Fitting a helical minibinder to a LytTR family DNA-binding domain

A surface that mixes hydrocarbon with charge poses a double problem: a binder must cover the nonpolar groups without depriving their polar neighbours of water or a partner. The target here, a LytTR family transcriptional regulator DNA-binding domain-containing protein from Bacillales, offers such a surface, assembled from strands, loops and helices. The binder is a helical protein of 65 residues. All structures are computed, and every statement about binding rests on prediction rather than measurement.

Target sequence: MEQSQTNFRLSCCRLVNGEVIKKPHVLVPVDDVVLIDTVDLSKYDRRLRIRTIDEEYVFNMSGSLAAMEDMLSDFGFWRTDTKNLINMRHVDRVIHSMFAAEAVFKNTEIRGTVAKIKLNLLKEAFPEIPVLRGGLL

Starting design: MTLRERMERRLRALRRRFDREEAEALENLGSEEDREIARINFAIFKRKMYRNVREEYAELEARAA

Co-folded model of the target and the binder:
């Protein structure tokens, strides 16, 4: 796992207030990434959004969450919902209600969507992560 | 147009798009070490994208049969 931490970085541009900062390009360490989803830069330009605790980025190659999921499968990323990949290393707890489930991350207000059908699988795969009912967080 | 012909057209368009995106990304990295890291990661991502397109069309063909 140490090799994956130090060598795997994503080629991105910063995303600030909905705008891509085209220079400079940045290599974002995978271990810093909390969540990956999509963002529409325009009607015809949907990109993978890369979120860390402090910054947002877009991946410099357009494509699908499915392809990113496959690329990052050995780095603790799970497709917990059709809308996002989450880095399970950053998850503090999962909170569920009648209608929805969310991943709550360490040290950030970012929230990840967790499909309810994934809850049992997550409990089995990550017994150390609490799954709590009825949280307001 | 057949499903295979549609798939091939989509794969060609995807290759052209990826060539442009990769060239731009590599041009804007400041060291050869960074460019090599990016090339490796882009290669992995592109292979997954091509595989996903091929699988999509294989499923469509199976359902049409």
């Amino acid at each position: 796992m140490e090799q994956s931490q130090t060598n795997f970085r994503l080629s991105c541009c910063r995303l600030v207030n909905g705008e891509v900062i085209k220079k400079p390009h940045v290599l974002v360490p995978v271990d810093d990434v909390v969540l990956i989803d999509t963002v529409d830069l325009s009607k015809y330009d949907r990109r993978l959004r890369i979120r860390t605790i402090d910054e947002e980025y877009v991946f410099n190659m357009s494509g699908s969450l499915a392809a990113m999921e496959d690329m990052l499968s050995d780095f603790g990323f799970w497709r917990t919902d059709t809308k996002n990949l989450i880095n399970m290393r950053h998850v503090d707890r999962v909170i569920h209600s009648m209608f929805a489930a969310e991943a709550v991350f360490k040290n950030t207000e970012i929230r990840g969507t967790v499909a309810k059908i994934k809850l049992n699988l997550l409990k089995e795969a990550f017994p150390e992560i609490p799954v709590l009912r009825g949280g307001l967080l | 147009m057949t499903l295979r012909e549609r798939m091939e057209r989509r794969l060609r368009a995807l290759r052209r798009r990826f060539d442009r995106e990769e060239a731009e990304a590599l041009e804007n990295l400041g060291s050869e070490e960074d460019r090599e890291i990016a090339r490796i990661n882009f290669a992995i991502f592109k292979r997954k994208m091509y595989r996903n397109v091929r699988e999509e069309y294989a499923e469509l063909e199976a359902r049409a049969a």

At the outset, the binder's second helix lies against the target's Phe59, Met61, Ala67 and Met71, while its first helix forms hydrogen bonds to the target's loop residue Ser62. Each variant is made from, and compared with, the working design, meaning the best so far.

The first variant carries Lys48Ala, and predicted binding is enhanced. In the second helix, the lysine rests against the target's Ala67 and Asp70 without forming a salt bridge, and alanine reaches both residues too. A plausible gain is that a long, flexible, charged chain need no longer be confined at the interface. The change enters the working design.

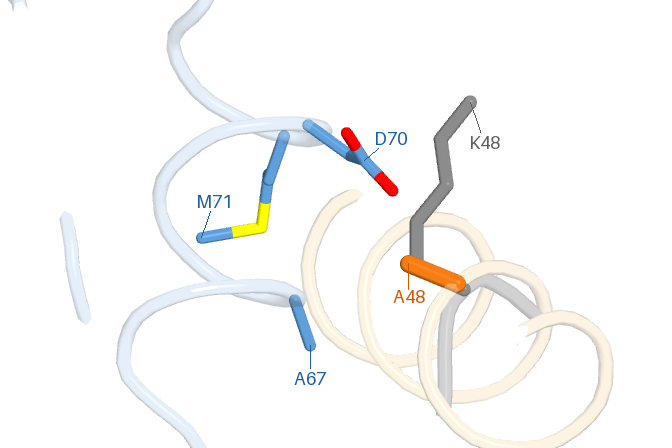
Lys48Ala beside the target's Ala67, Asp70 and Met71, with the old side chain gray, the new one orange and target residues blue. Each close-up shows one of several predicted models, with close polar atoms joined by dashes; a bond that most other predictions lack is treated as absent in the text.

Versus the working design, Asp34Glu is predicted to bind about equally well. This second-helix aspartate pairs with the target's Arg9 and touches Leu27, whereas the longer glutamate keeps only the Leu27 contact. The salt bridge therefore seems to contribute little, as is common where water competes for the charges. Asp34 stays.

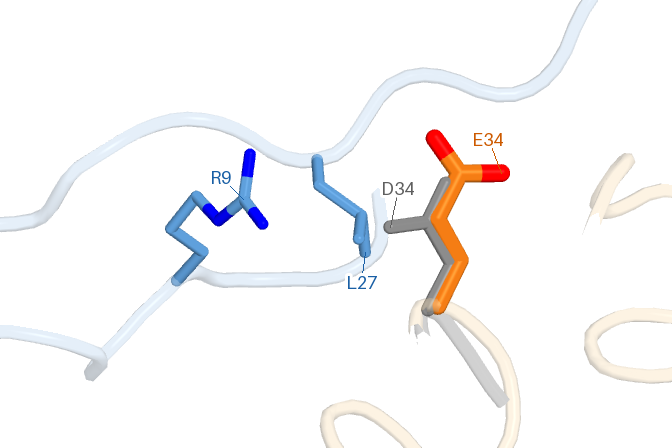
Asp34Glu with the target's Arg9 and Leu27.

Binding of the Phe45Trp variant is severely impaired in the model. Phe45, on the second helix, sits among the target's Leu48, Phe59, Met61, Ala67, Met68 and Met71. Tryptophan keeps these neighbours and even donates a hydrogen bond to the target's Ser62 backbone, but the binder's Phe42 loses Phe59, Lys46 loses Met61, and Arg17 loses its bond to that same backbone. The larger ring probably pries the surrounding interface apart, and it is dropped.

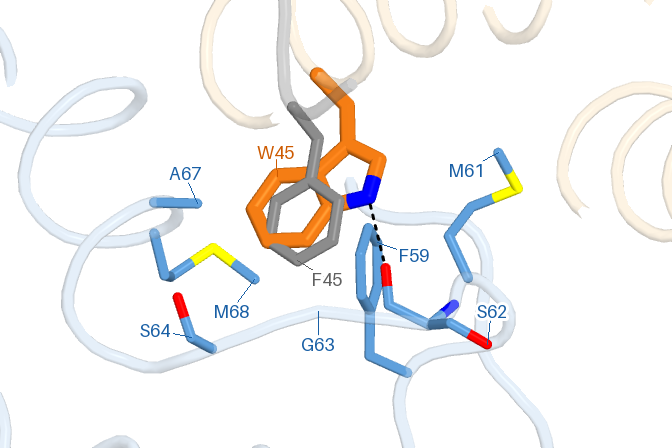
Phe45Trp amid the target's Phe59, Met61, Ala67 and Met68.

Computationally, the binder carrying Phe18Gln/Asn52Gln compares favorably with the working design. Glutamine at 18, in the first helix, preserves the contact with the target's Met61. In the second helix, Asn52 only grazes the target, while the longer Gln52 reaches a hydrogen bond with its Ser64. The binder's Arg17 gives up its bond to the target's Ser62 backbone. Both changes are carried forward, although their contributions cannot be separated.

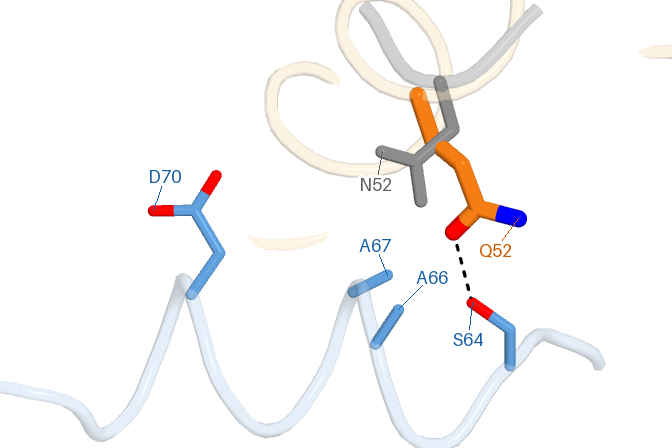
Asn52Gln near the target's Ser64, Ala66, Ala67 and Asp70.

The predicted interaction between the target and the Leu29Tyr/Phe45Ile variant is essentially unaffected. In the binder's loop, Leu29 touches the target's Leu27; tyrosine also spreads over His25 and hydrogen-bonds to Ser11 and the Val26 backbone. Isoleucine at 45 remains in the nonpolar cluster but no longer reaches the target's Leu48 or Gly63. A gain at one site may offset a loss at the other, or both may be neutral. Neither change is kept.

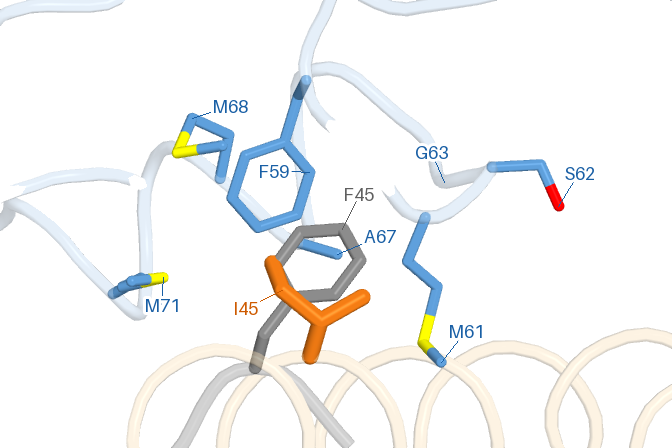
Phe45Ile among the target's Phe59, Met61, Gly63, Ala67, Met68 and Met71.

Next comes Asp34Ile/Ala48Tyr, which diminishes predicted binding. Isoleucine retains the target's Leu27 but cannot pair with Arg9. Tyrosine adds the target's Met71 to the contacts made by alanine, while elsewhere the binder's Glu21, Leu29 and Ile37 slip from Met61, Leu27 and Arg9, respectively. Since glutamate at 34 loses the salt bridge harmlessly and alanine outperforms lysine at 48, bulk at 48 is a reasonable suspect, though isoleucine may share the blame. The pair is set aside.

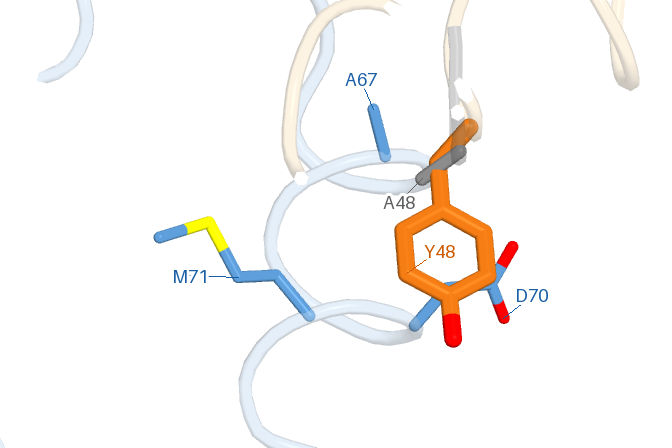
Ala48Tyr against the target's Ala67, Asp70 and Met71.

Against the working design, Ile40Arg shows no real difference in computed binding. Neither side chain at this second-helix position makes a lasting contact with the target, so the added charge has no evident partner there. Ile40 remains.

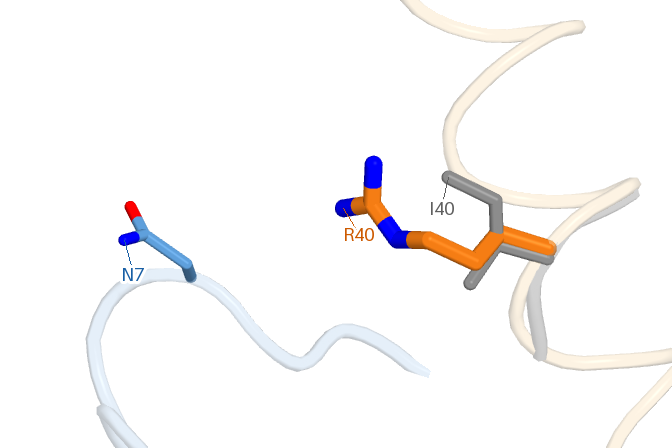
Ile40Arg and the target's Asn7.

For the Ala25Met variant, modelled binding is greatly impaired. This first-helix alanine lies just within reach of the target's Ser11, His25 and Asn60. Methionine presses against His25 and Asn60, and the binder's Glu21, Leu29 and Asn41 lose their hold on the target's Met61, Leu27 and Phe8, respectively. Despite new contacts elsewhere, the likely reading is that a long side chain wedges into a narrow, polar gap. Alanine is retained.

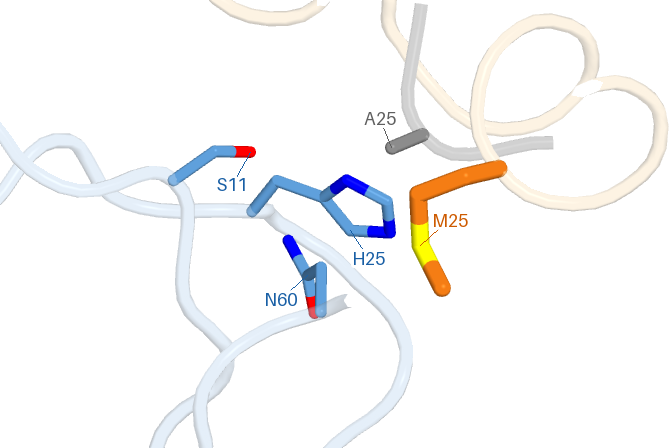
Ala25Met facing the target's Ser11, His25 and Asn60.

In the calculation, the binder carrying Gln18Asn/Phe42Leu compares unfavorably with the working design. Asparagine still touches the target's Met61. Leucine, in the second helix, keeps the target's Phe59 and Met61 but falls short of Ser11, which the phenyl ring reaches. The binder's Glu21 also loses Met61, and Ile37 loses Arg9. Poorer filling at 42 could explain the result, but the shorter amide at 18 may matter too. Both are discarded.

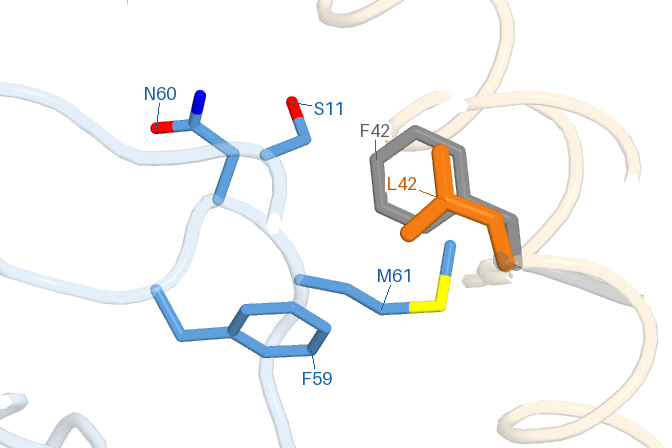
Phe42Leu beside the target's Ser11, Phe59, Asn60 and Met61.

The interaction with the Ile44Ala variant is predicted to be much the same. From the second helix, isoleucine meets the target's Phe8 and Met71, and alanine meets only Met71. The Phe8 contact thus appears dispensable, even though it is hydrophobic. With nothing gained, Ile44 stays.

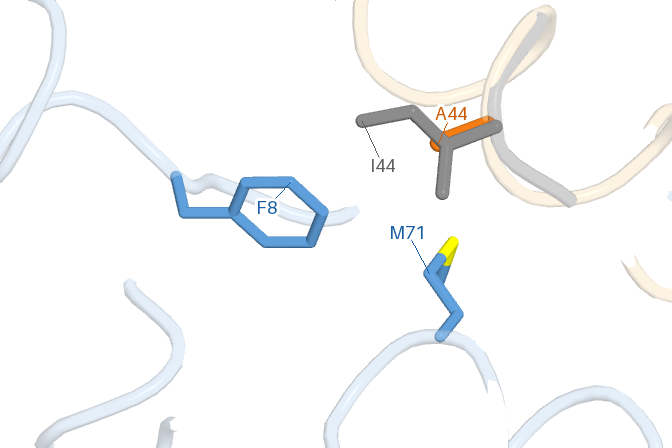
Ile44Ala with the target's Phe8 and Met71.

With Glu24Asp, predicted binding is unaffected. Either acid, projecting from the first helix, merely brushes the target's His25. Shortening the chain preserves the charge and removes no substantial contact, and the working design keeps Glu24.

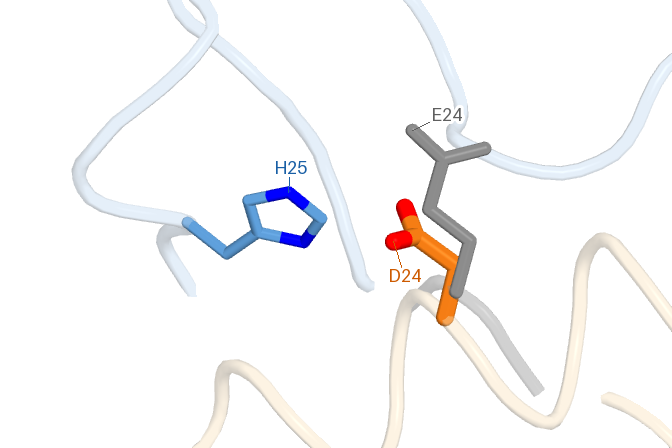
Glu24Asp near the target's His25.

Relative to the working design, Asn28Glu is expected to bind about as well. This first-helix asparagine lies against the target's His25, and glutamate adds a salt bridge to Lys23. The cost of stripping water from the two charges may cancel their attraction. The change is not adopted.

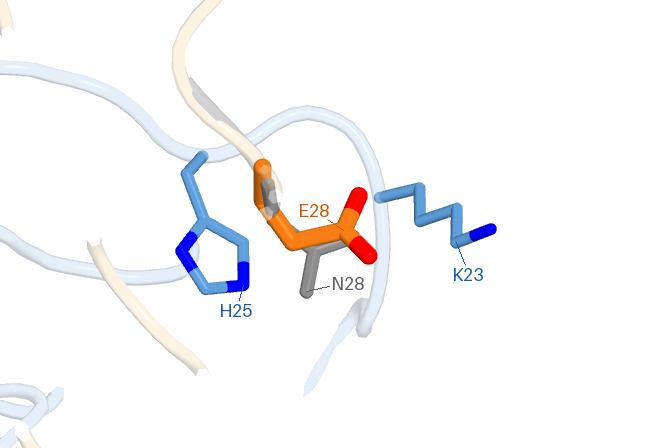
Asn28Glu with the target's Lys23 and His25.

Computed binding of the Met49Ser variant is improved. Methionine, in the second helix, covers the target's Gly63 and Ala67, whereas serine scarcely reaches Ala67. The new contacts arise on the binder's first helix: Gln18 hydrogen-bonds to the target's Ser62 backbone, Glu21 forms a salt bridge with Arg47, and Glu22 meets Met61. Gln52 loses its bond to the target's Ser64. Removing bulk seems to let the binder settle more favorably around the target's loop, and Ser49 joins the working design.

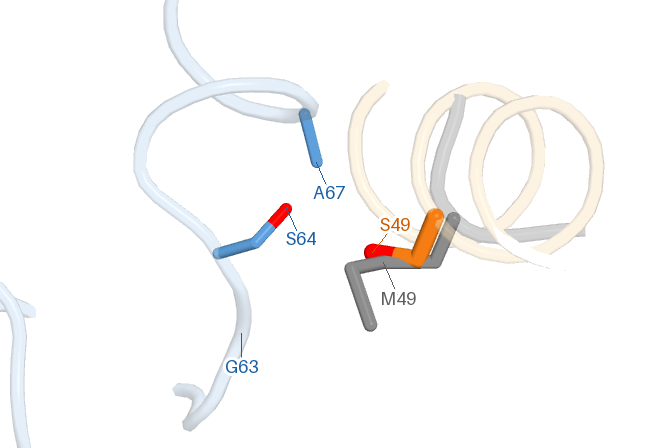
Met49Ser opposite the target's Gly63, Ser64 and Ala67.

Computationally, the binder with Arg17Ile performs comparably to the working design. Arginine, in the first helix, hydrogen-bonds to the target's Ser62, which isoleucine only skims. The bond may be redundant because the binder's Gln18 and Glu21 also engage that serine. Arg17 is left in place.

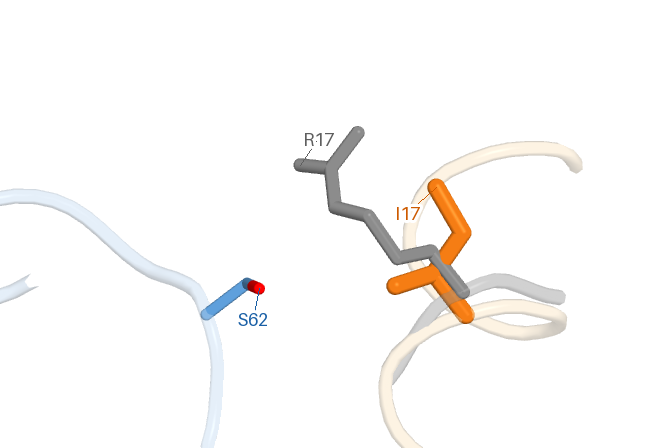
Arg17Ile beside the target's Ser62.

The predicted interaction with the Glu21Ala/Asn28Trp variant suffers badly. Glu21 pairs with the target's Arg47, lies against Met61, and hydrogen-bonds to both the side chain and backbone of Ser62. Alanine forfeits these polar links, and the binder's Glu22 loses Met61 as well. Tryptophan at 28 keeps the target's His25 and adds Lys23. Loss of the glutamate network is the more likely cause, although harm from the bulky indole cannot be excluded. Neither change is kept.

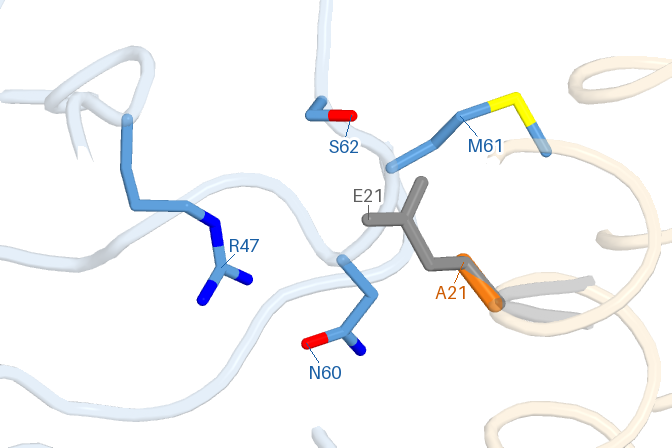
Glu21Ala with the target's Arg47, Asn60, Met61 and Ser62.

When Arg51Tyr is examined, predicted binding is essentially unaltered. The second-helix arginine forms a salt bridge with the target's Asp70, while tyrosine finds no persistent partner. This ion pair, too, appears to add little, and Arg51 remains.

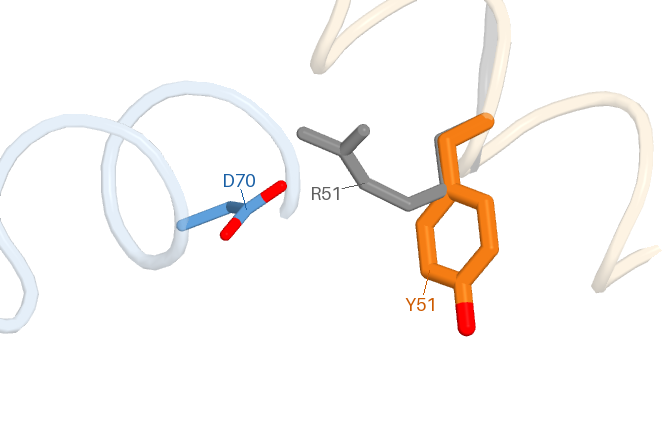
Arg51Tyr and the target's Asp70.

The best design overall combines Phe18Gln/Lys48Ala/Met49Ser/Asn52Gln. It is predicted to bind far better than the starting design, and its interface is modelled with confidence. In this model, Gln52 rests on the target's Ala66 and Ala67 and hydrogen-bonds to Asp70.

Final design: MTLRERMERRLRALRRRQDREEAEALENLGSEEDREIARINFAIFKRASYRQVREEYAELEARAA

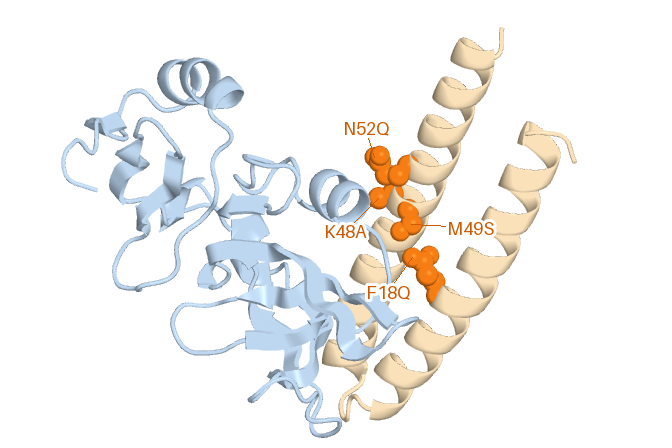
The final complex, with the target pale blue, the binder pale orange and side chains that differ from the start as orange spheres.

For this target, the predictions favor a nonpolar core with a polar anchor beside it. The binder's Phe42 and Phe45 cover the target's Phe59 and Met61, with Phe45 extending to Met68 and Met71. Tryptophan is to be avoided at 45, and isoleucine is tolerated there in the one pairing tried, with Tyr29. The anchor appears to be the binder's Glu21, engaging the target's Arg47 and Ser62. Glutamines at binder positions 18 and 52 are favored as a pair.

The predictions also favor small side chains where the binder passes close to the target: alanine at 25, alanine at 48 and serine at 49. Bulk at these positions accompanies weaker computed binding, even when it adds contacts. Binder positions 17, 24, 28, 34, 40, 44 and 51 each tolerate the single change tried there, and salt bridges to the target's Arg9, Lys23 or Asp70 bring little predicted benefit.